User: What surface does this minibinder cover on its target, a DUF1877 family protein from Xanthocytophaga flavus?

Target: MNLQLKAIKDSDIKDLIASPILIEILENELIDPEWVDVEEKYGIPREDITDYSNWQPKEKVDRLDLEGTFVSLDYLLTGRNKSRAHYPYNFLTANHRIVTEMGWGPVNVYHSEEVKEIANALESMEESILIEEFDPQLYIEQKIYPRHYKWQKDDIYSMLNQLKTITSFLKKAVNDGKGMYTLVV

Starting binder: MLKFKNDMEQFIFFYQLIEDFFSETGVPLDEEGIELFLADVKRQYPDIDSEKLEKVAQTALRKKRRAQ

In silico complex, binder last:
Amino acid sequence: MNLQLKAIKDSDIKDLIASPILIEILENELIDPEWVDVEEKYGIPREDITDYSNWQPKEKVDRLDLEGTFVSLDYLLTGRNKSRAHYPYNFLTANHRIVTEMGWGPVNVYHSEEVKEIANALESMEESILIEEFDPQLYIEQKIYPRHYKWQKDDIYSMLNQLKTITSFLKKAVNDGKGMYTLVV
Amino acid sequence: MLKFKNDMEQFIFFYQLIEDFFSETGVPLDEEGIELFLADVKRQYPDIDSEKLEKVAQTALRKKRRAQ
């Protein structure tokens, strides 16, 4: 299980909202007969699908792979402090603007301004507070993925580094005029 | 009683069930293994959404086949 964050030009986000079939093109799913009948899913005649198959994003789509660690990070951000159990802190797992479903679940899209809100929220968090809030015994008791992992206090430092990597990715996306879409593969 | 905040929380739970079953039992991830898995989970959680759970398990099988 891998949560992917994909930074795409903000002007392309408008197109993804208007024509969710473009997510299938971005993810190379138009040719997979085992999973979805694209005509039925999007209500588009097969002869019109060719019009979409030539579409390309305006610039390179940047990718950050979180693997399964998004589950443990989400619990750190939202699970211990109910004042943070809302947008923008819950972005790793919460519904936001769902444009389609693919593979394992919803595909959410975020405008560049929304990416900025998330990045600012992550950047504003004090590391010392997160270190104090991290309780490895609670992770074990709540069976936070991966559920048999023997969580230890020192695991917090790798989680903080992952949050820094996410924050840097989001800030770069904002600087590049990019929003993002998210999916689990 | 199974209750999820949203589809992502449900997916994470289903994914953990799949990983645990196939890793702990040594049953191969294939069509027959998925049938055994679904029967085992339904015994533990009679009110589980078996249709969604099967879709998640079939996605896992498809990903395994693509990696081969």
């Amino acid at each position: 299980m891998n949560l992917q964050l994909k930074a795409i030009k903000d002007s392309d986000i408008k197109d993804l909202i208007a024509s969710p079939i473009l997510i299938e093109i971005l993810e190379n799913e138009l040719i997979d007969p085992e999973w979805v009948d694209v005509e039925e899913k999007y209500g588009i005649p097969r002869e019109d699908i060719t019009d979409y198959s030539n579409w390309q994003p305006k610039e390179k789509v940047d990718r950050l792979d979180l693997e399964g660690t998004f589950v443990s990070l989400d619990y750190l951000l939202t699970g211990r402090n109910k004042s943070r159990a809302h947008y923008p802190y819950n972005f790793l797992t919460a519904n936001h603007r769902i444009v389609t479903e693919m593979g394992w679940g919803p595909v959410n899209v975020y405008h560049s301004e929304e990416v900025k809100e998330i990045a600012n929220a992550l950047e504003s968090m004090e590391e010392s507070i997160l270190i104090e809030e991290f309780d490895p015994q609670l992770y074990i008791e709540q069976k936070i993925y991966p559920r048999h992992y023997k969580w230890q206090k020192d695991d917090i430092y790798s989680m903080l580094n992952q949050l820094k990597t996410i924050t840097s990715f989001l800030k770069k996306a904002v600087n590049d005029g990019k929003g993002m879409y998210t999916l689990v593969v | 009683m199974l209750k999820f905040k949203n589809d992502m929380e449900q997916f994470i739970f289903f994914y953990q069930l799949i990983e645990d079953f196939f890793s702990e039992t040594g049953v191969p991830l294939d069509e027959e293994g998925i049938e055994l898995f679904l029967a085992d989970v339904k015994r533990q959680y009679p009110d589980i959404d078996s249709e969604k759970l099967e879709k998640v398990a079939q996605t896992a099988l498809r990903k395994k086949r693509r990696a081969q």

Expert: It covers a largely hydrophobic patch formed by the target's M1, F70, V71, W104, Y145 and V184, with charged residues such as E29, D32 and R147 around it. The binder's first and third helices make most of the contacts. Every structure and binding outcome here comes from computation rather than experiment.

User: Is L17E/I34V likely to strengthen binding?

Expert: Yes, that is the prediction. In helix 1, L17 has no lasting contact with the target, whereas glutamate forms a salt bridge with target R147. Position 34, in helix 2, stays off the interface. Binder D7 also no longer sits near the like-charged target E101. Better charge pairing plausibly explains the gain, though neither swap is isolated. Both enter the baseline, the best design so far, on which further swaps are made.

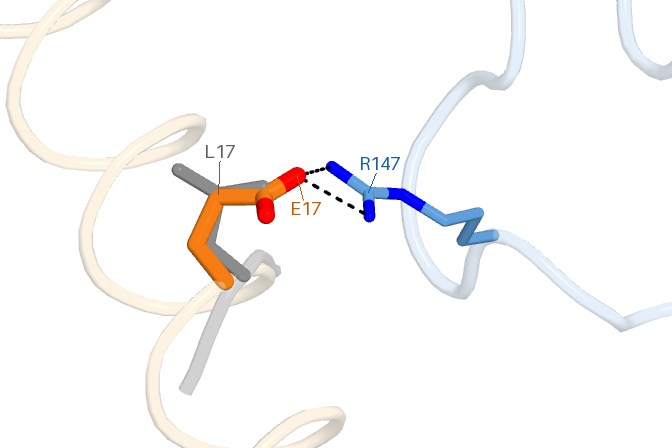
L17E beside target R147, with the old side chain gray, the new one orange and the target blue. Here and below, any dashes link polar atoms that lie close in one sampled model; a bond that most other predictions lack is treated as absent in the text.

User: Will the target be bound less tightly after E19R/A60L?

Expert: Yes, it is predicted to be held less tightly, so the baseline stays. Either residue at position 19 only grazes target Y145, while leucine in helix 3 leans on target W104, which alanine hardly reaches. That added contact doesn't explain the loss.

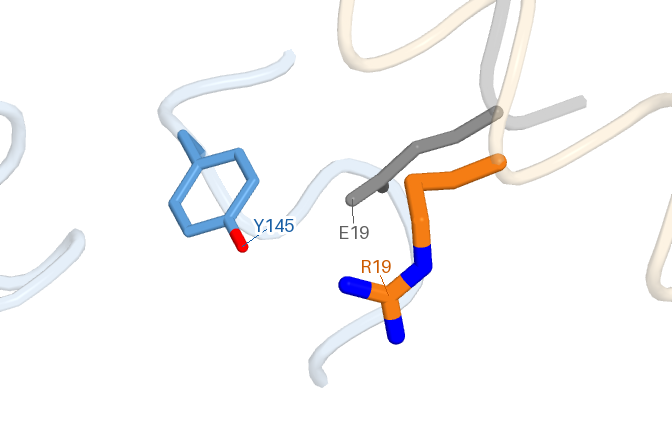
E19R beside target Y145.

User: Is complex formation favoured or disfavoured by Y15I/Q16W?

Expert: Disfavoured in the model, and neither swap is kept. Binder Y15 hydrogen-bonds to the backbone of target M1 and rests against M1, W104 and Y145. Isoleucine gives up that bond and the Y145 contact. Tryptophan at 16 reaches target V71 but loses glutamine's bond to the R147 backbone. The lost hydrogen bonds may outweigh the new hydrophobic contact.

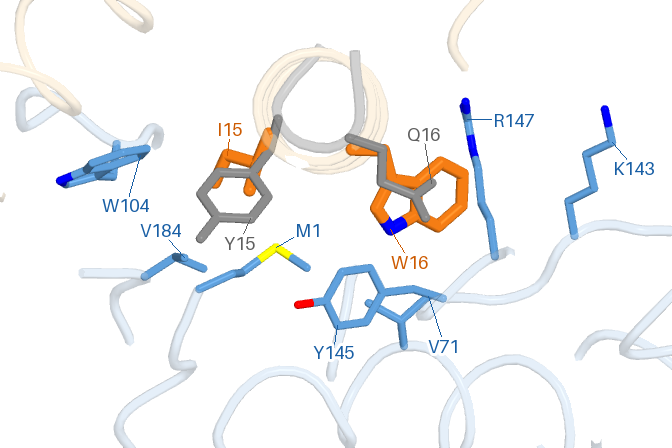
Y15I/Q16W among target M1, V71, W104, Y145 and R147.

User: Is K52H/Q58R/K64H likely to strengthen binding?

Expert: Yes, computed binding improves, and all three swaps join the baseline. None of these helix 3 positions touches the target consistently, before or after, so the contacts leave the gain unexplained.

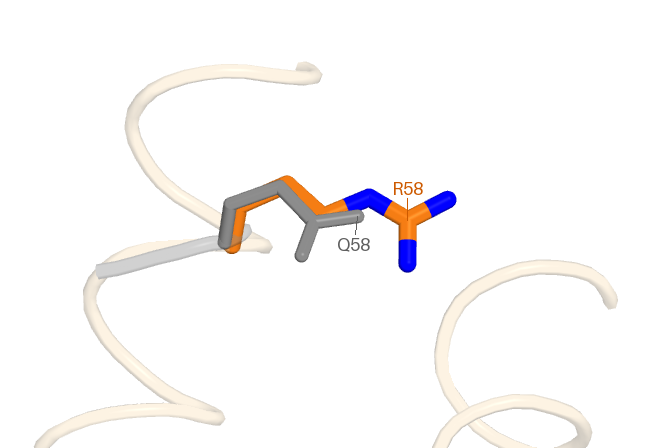
Q58R, with no target residue near enough to draw.

User: Will the target be held less tightly after F13Y/D20Q/A60L?

Expert: Yes, far less tightly by prediction, so the design is dropped. Binder D20 forms a salt bridge with target R147 and a hydrogen bond with H148, while neutral glutamine manages only a hydrogen bond to R147. Binder Q16 also loses its bond to the R147 backbone. Position 13 still skims R147, and position 60 still meets target W104. The lost charge is a plausible contributor.

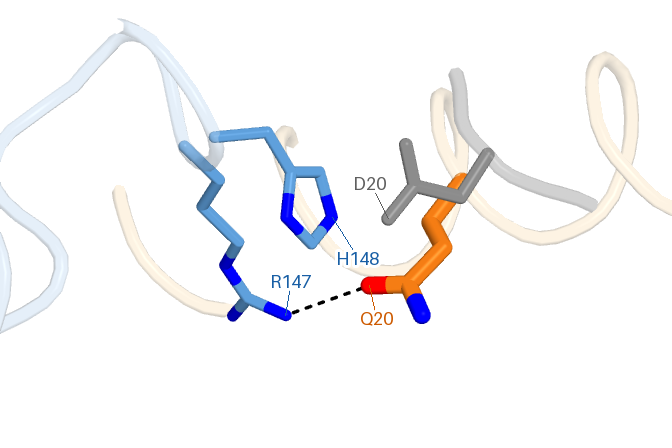
D20Q beside target R147 and H148.

User: Does N6R/Q16S/R66F favour or disfavour the complex?

Expert: It is expected to disfavour it, leaving the baseline unchanged. Arginine at loop position 6 gains a hydrogen bond to target T93. However, the short serine at 16 loses target Y145 and the bond to the R147 backbone. Phenylalanine at 66 trades salt bridges with target E29 and D32 for contact with D32 and W35, probably a poor exchange at an acidic edge.

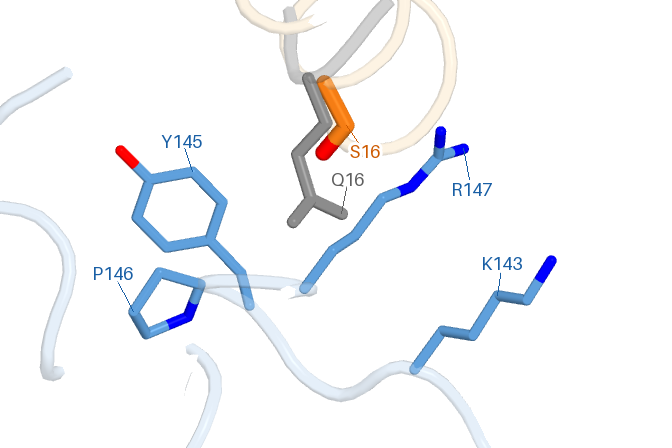
Q16S near target K143, Y145, P146 and R147.

User: Is A60I/R62Q/K63M likely to tighten binding?

Expert: No, predicted binding is much weaker, and the swaps are discarded. Positions 60 and 63 still touch target W104, position 62 still touches target W35, and methionine adds target V185. Yet binder Y15 loses its contact with W104. Branched isoleucine may disturb the fit around that ring, and removing two positive charges near acidic target residues may also cost something.

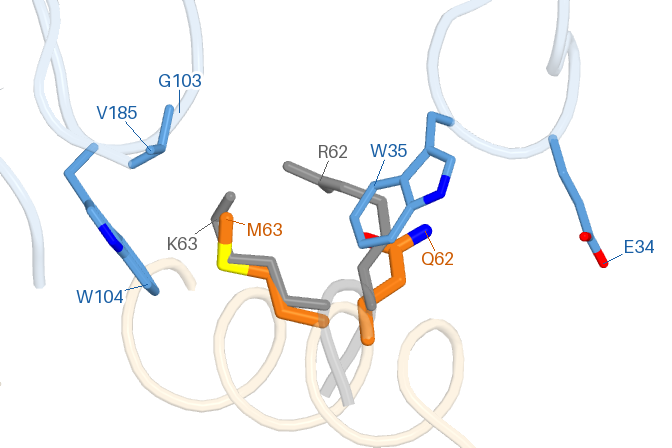
R62Q/K63M with target E34, W35, G103, W104 and V185.

User: Will binding be looser after Y15W/K55H/R62Y?

Expert: Yes, looser as modelled, so the baseline holds. Tryptophan keeps the neighbours of binder Y15 but lacks its hydrogen bond to target M1. Histidine at 55 replaces a salt bridge to target E101 with a bond to the G103 backbone. Tyrosine at 62 touches target D32 as well as W35, while binder R66 loses its bridge to D32. The added rings seem not to repay these polar losses.

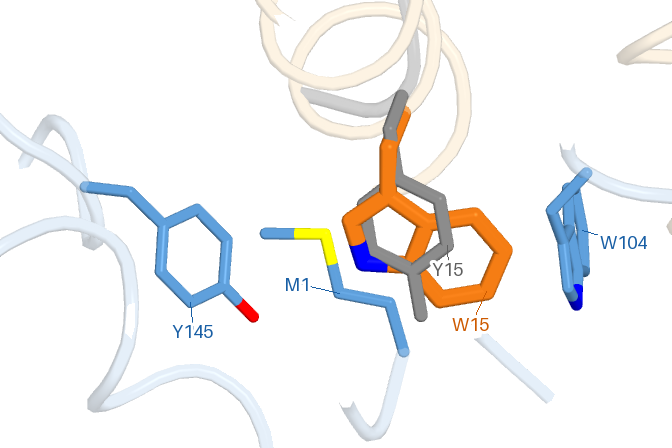
Y15W among target M1, W104 and Y145.

User: Is complex formation favoured or disfavoured by Q16Y/K63Y?

Expert: Strongly disfavoured, the prediction says, and neither swap stays. Tyrosine at 16 bonds to the backbone of target K143 and Y145 instead of R147, and binder D20 loses its bond to target H148. Tyrosine at 63 adds target G103 and V185 to lysine's W104 contact. The bulkier side chains may shift the binder unfavourably, even while touching more of the target.

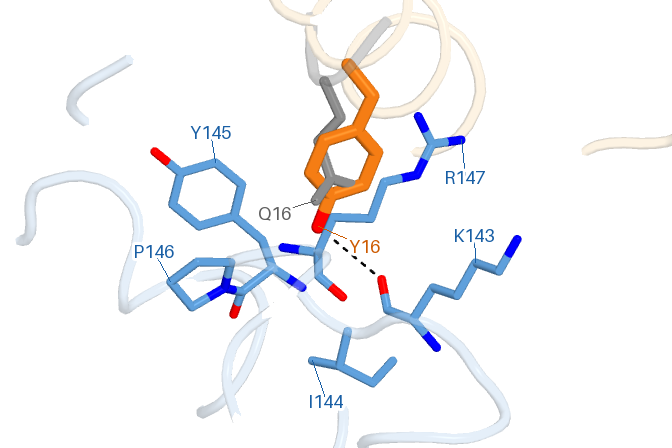
Q16Y beside the target stretch from K143 to R147.

User: Is K5R/I12V likely to strengthen binding?

Expert: Yes, stronger binding is predicted, and this becomes the baseline. Lysine at loop position 5 has no regular partner, but arginine forms a salt bridge with target D74 and a hydrogen bond with T78, a double role that suits its broad guanidinium group. The smaller valine at 12 keeps target M1 and V71 and exchanges F70 for Y145. Binder N6 also gains a bond to target T93. The anchored loop probably helps, although the two swaps cannot be separated.

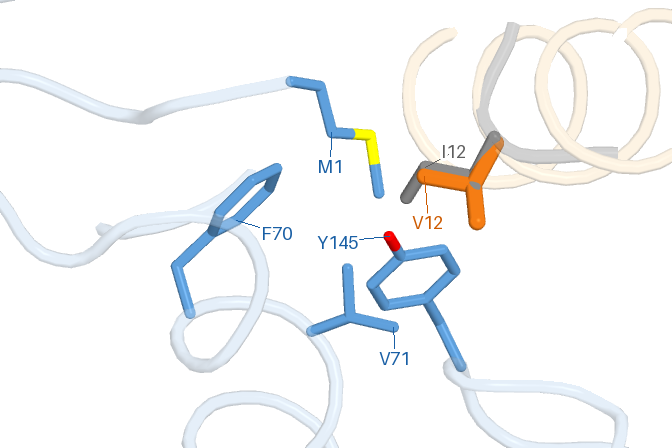
I12V among target M1, F70, V71 and Y145.

User: Will the target be bound less tightly after D7V/F11Y/F14I?

Expert: Yes, less tightly in the model, so these helix 1 swaps are left out. Valine at 7 reaches target P106, where aspartate has no stable contact, and position 14 stays off the interface. Tyrosine at 11 keeps phenylalanine's place among target M1, W104 and V184, but its hydroxyl may be costly to bury among such nonpolar neighbours.

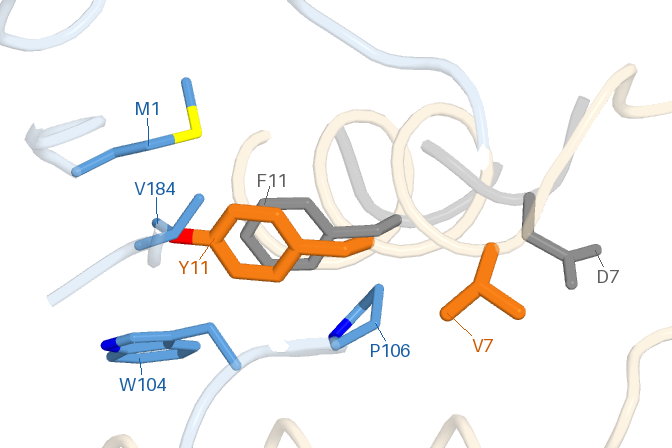
D7V/F11Y with target M1, W104, P106 and V184.

User: Is the complex favoured or disfavoured by just D7V/F11Y?

Expert: Heavily disfavoured by prediction, and the baseline stands. Valine again meets target P106, and tyrosine keeps the same neighbours. The larger loss suggests that F14I softens the penalty in the previous design, for reasons the contacts don't reveal.

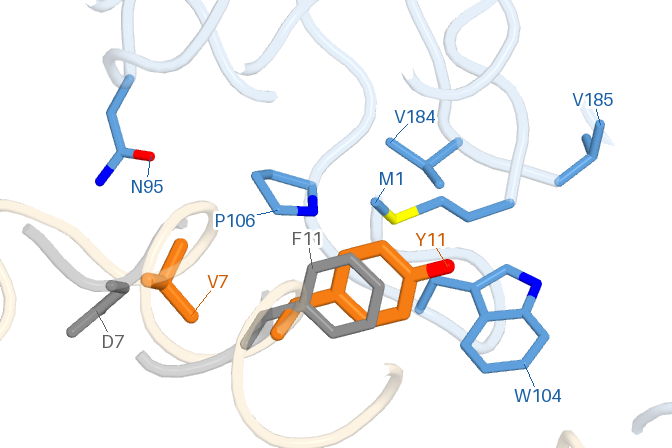
D7V/F11Y near target M1, N95, W104, P106 and V184.

User: Is D7V/F11Y/V27I likely to improve binding?

Expert: No, it is expected to weaken it greatly and is set aside. Loop position 27 stays clear of the target with either residue, and valine at 7 only brushes target N95 and P106. Tyrosine again occupies phenylalanine's hydrophobic site, so the same burial cost could apply.

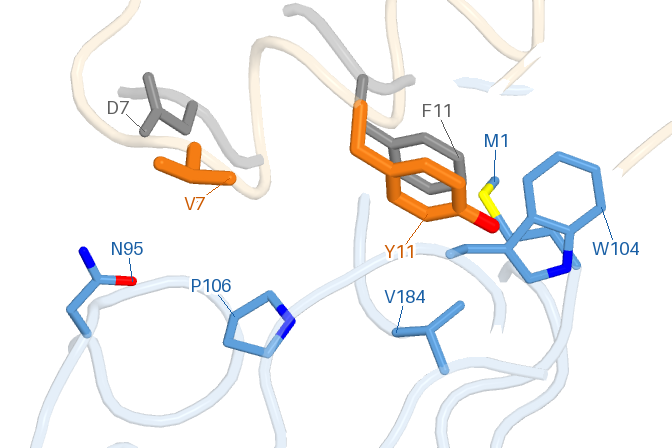
D7V/F11Y alongside target M1, N95, W104, P106 and V184.

User: Will the grip on the target loosen after D7V/F11Y/E51K?

Expert: Yes, the modelled grip is far looser, and nothing carries forward. The charge reversal at 51 in helix 3 creates no lasting contact. Valine at 7 touches target P106, while the ring at 11 keeps target W104 and V184 but loses M1, hinting at a poorer fit.

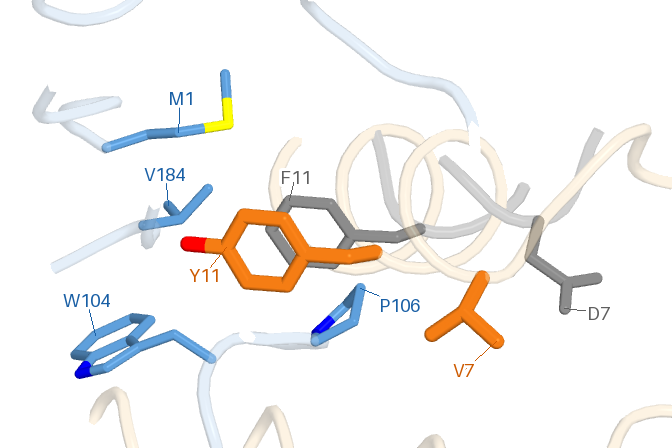
D7V/F11Y beside target M1, W104, P106 and V184.

User: Does R5N/F13Y/K63Q favour or disfavour complex formation?

Expert: It is predicted to disfavour it sharply, so the baseline remains. Short, neutral asparagine loses both of arginine's links, to target D74 and T78, and binder N6 loses its bond to target T93. Glutamine at 63 keeps target W104 but not G103. Position 13 gains a backbone hydrogen bond with target R147, apparently too little to compensate. This fits a useful role for binder R5 without isolating it.

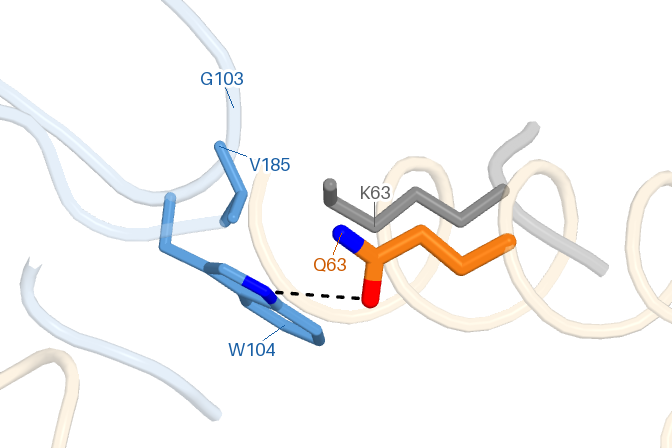
K63Q near target G103, W104 and V185.

User: Is F11Y/E51K likely to strengthen binding?

Expert: No, computed binding falls steeply, and the design is dropped. Position 51 remains out of contact, while the ring at 11 loses target M1 and V184, keeping only W104. A large loss therefore doesn't require D7V.

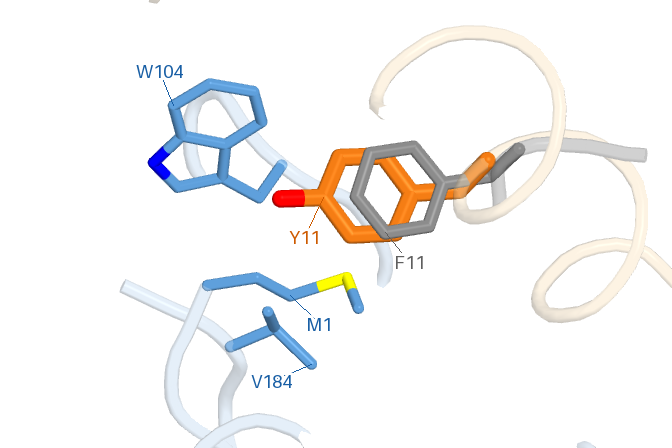
F11Y with target M1, W104 and V184.

User: Will the target be held less tightly after F11Y/D49N?

Expert: Yes, much less tightly as predicted, so neither swap is kept. Loop position 49 has no steady partner either way, and tyrosine again retains only target W104. Binder R5 and N6 also lose their hydrogen bonds to target T78 and T93, suggesting that the disturbance spreads.

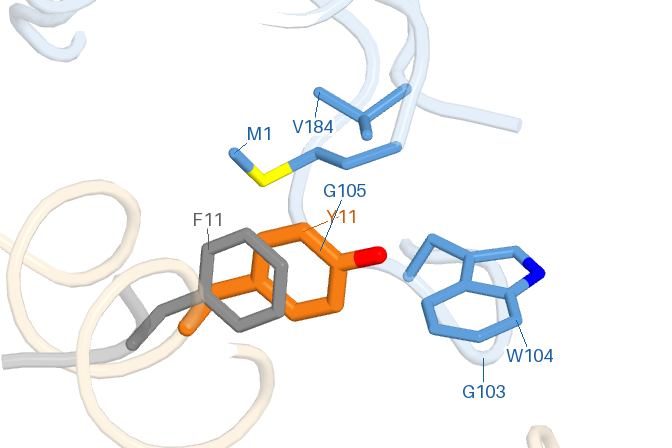
F11Y among target M1, G103, W104, G105 and V184.

User: Is complex formation favoured or disfavoured by F11Y/K55Q?

Expert: Strongly disfavoured in the model, leaving the baseline as it is. Tyrosine once more loses target M1 and V184, and glutamine at 55 reduces a salt bridge with target E101 to a glancing touch. F11Y never appears alone, but it is the likeliest shared cause of the losses in the designs that contain it.

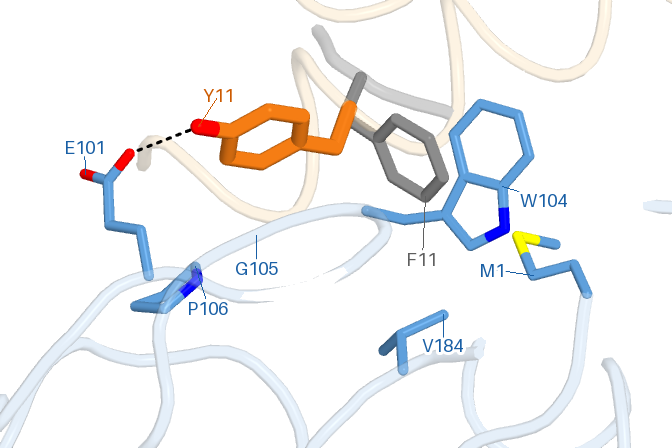
F11Y near target M1, E101, W104, P106 and V184.

User: Which design comes out best overall?

Expert: The one carrying K5R/I12V/L17E/I34V/K52H/Q58R/K64H. It is predicted to bind far better than the start, and its interface is modelled with confidence.

Final binder: MLKFRNDMEQFVFFYQEIEDFFSETGVPLDEEGVELFLADVKRQYPDIDSEHLEKVARTALRKHRRAQ

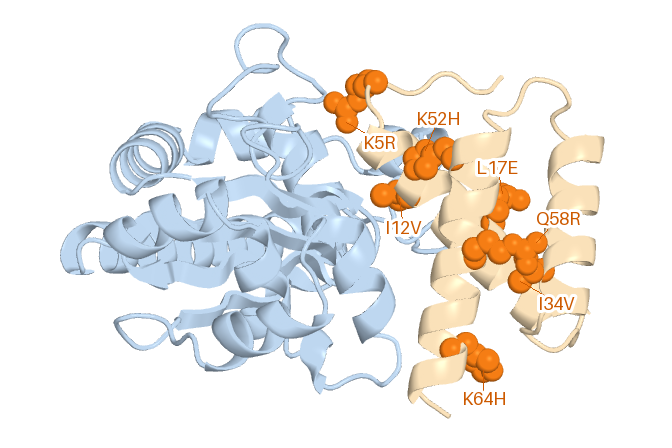
The whole final complex, with the target pale blue, the binder pale orange and side chains that differ from the start as orange spheres.

User: What does this target want from a binder?

Expert: The predictions favour a close-fitting hydrophobic centre. Binder M8, F11 and V12 cover the patch around target M1, F70, V71 and V184, while binder Y15 supplies both a ring and a hydrogen bond to the M1 backbone. In helix 3, V56, T59, a small A60 and K63 surround target W104.

Around that centre, they favour complementary charges: binder R5 with target D74, binder E17 and D20 with target R147, binder K55 with target E101, and binder R66 with target E29 and D32. The amides of binder N6 and Q16 add hydrogen bonds to target T93 and the R147 backbone.

They argue most consistently against tyrosine at 11. Designs that replace Y15, Q16 or K63, enlarge A60 or remove salt bridges also fare worse, although those swaps all come in combinations, so the share of each remains uncertain.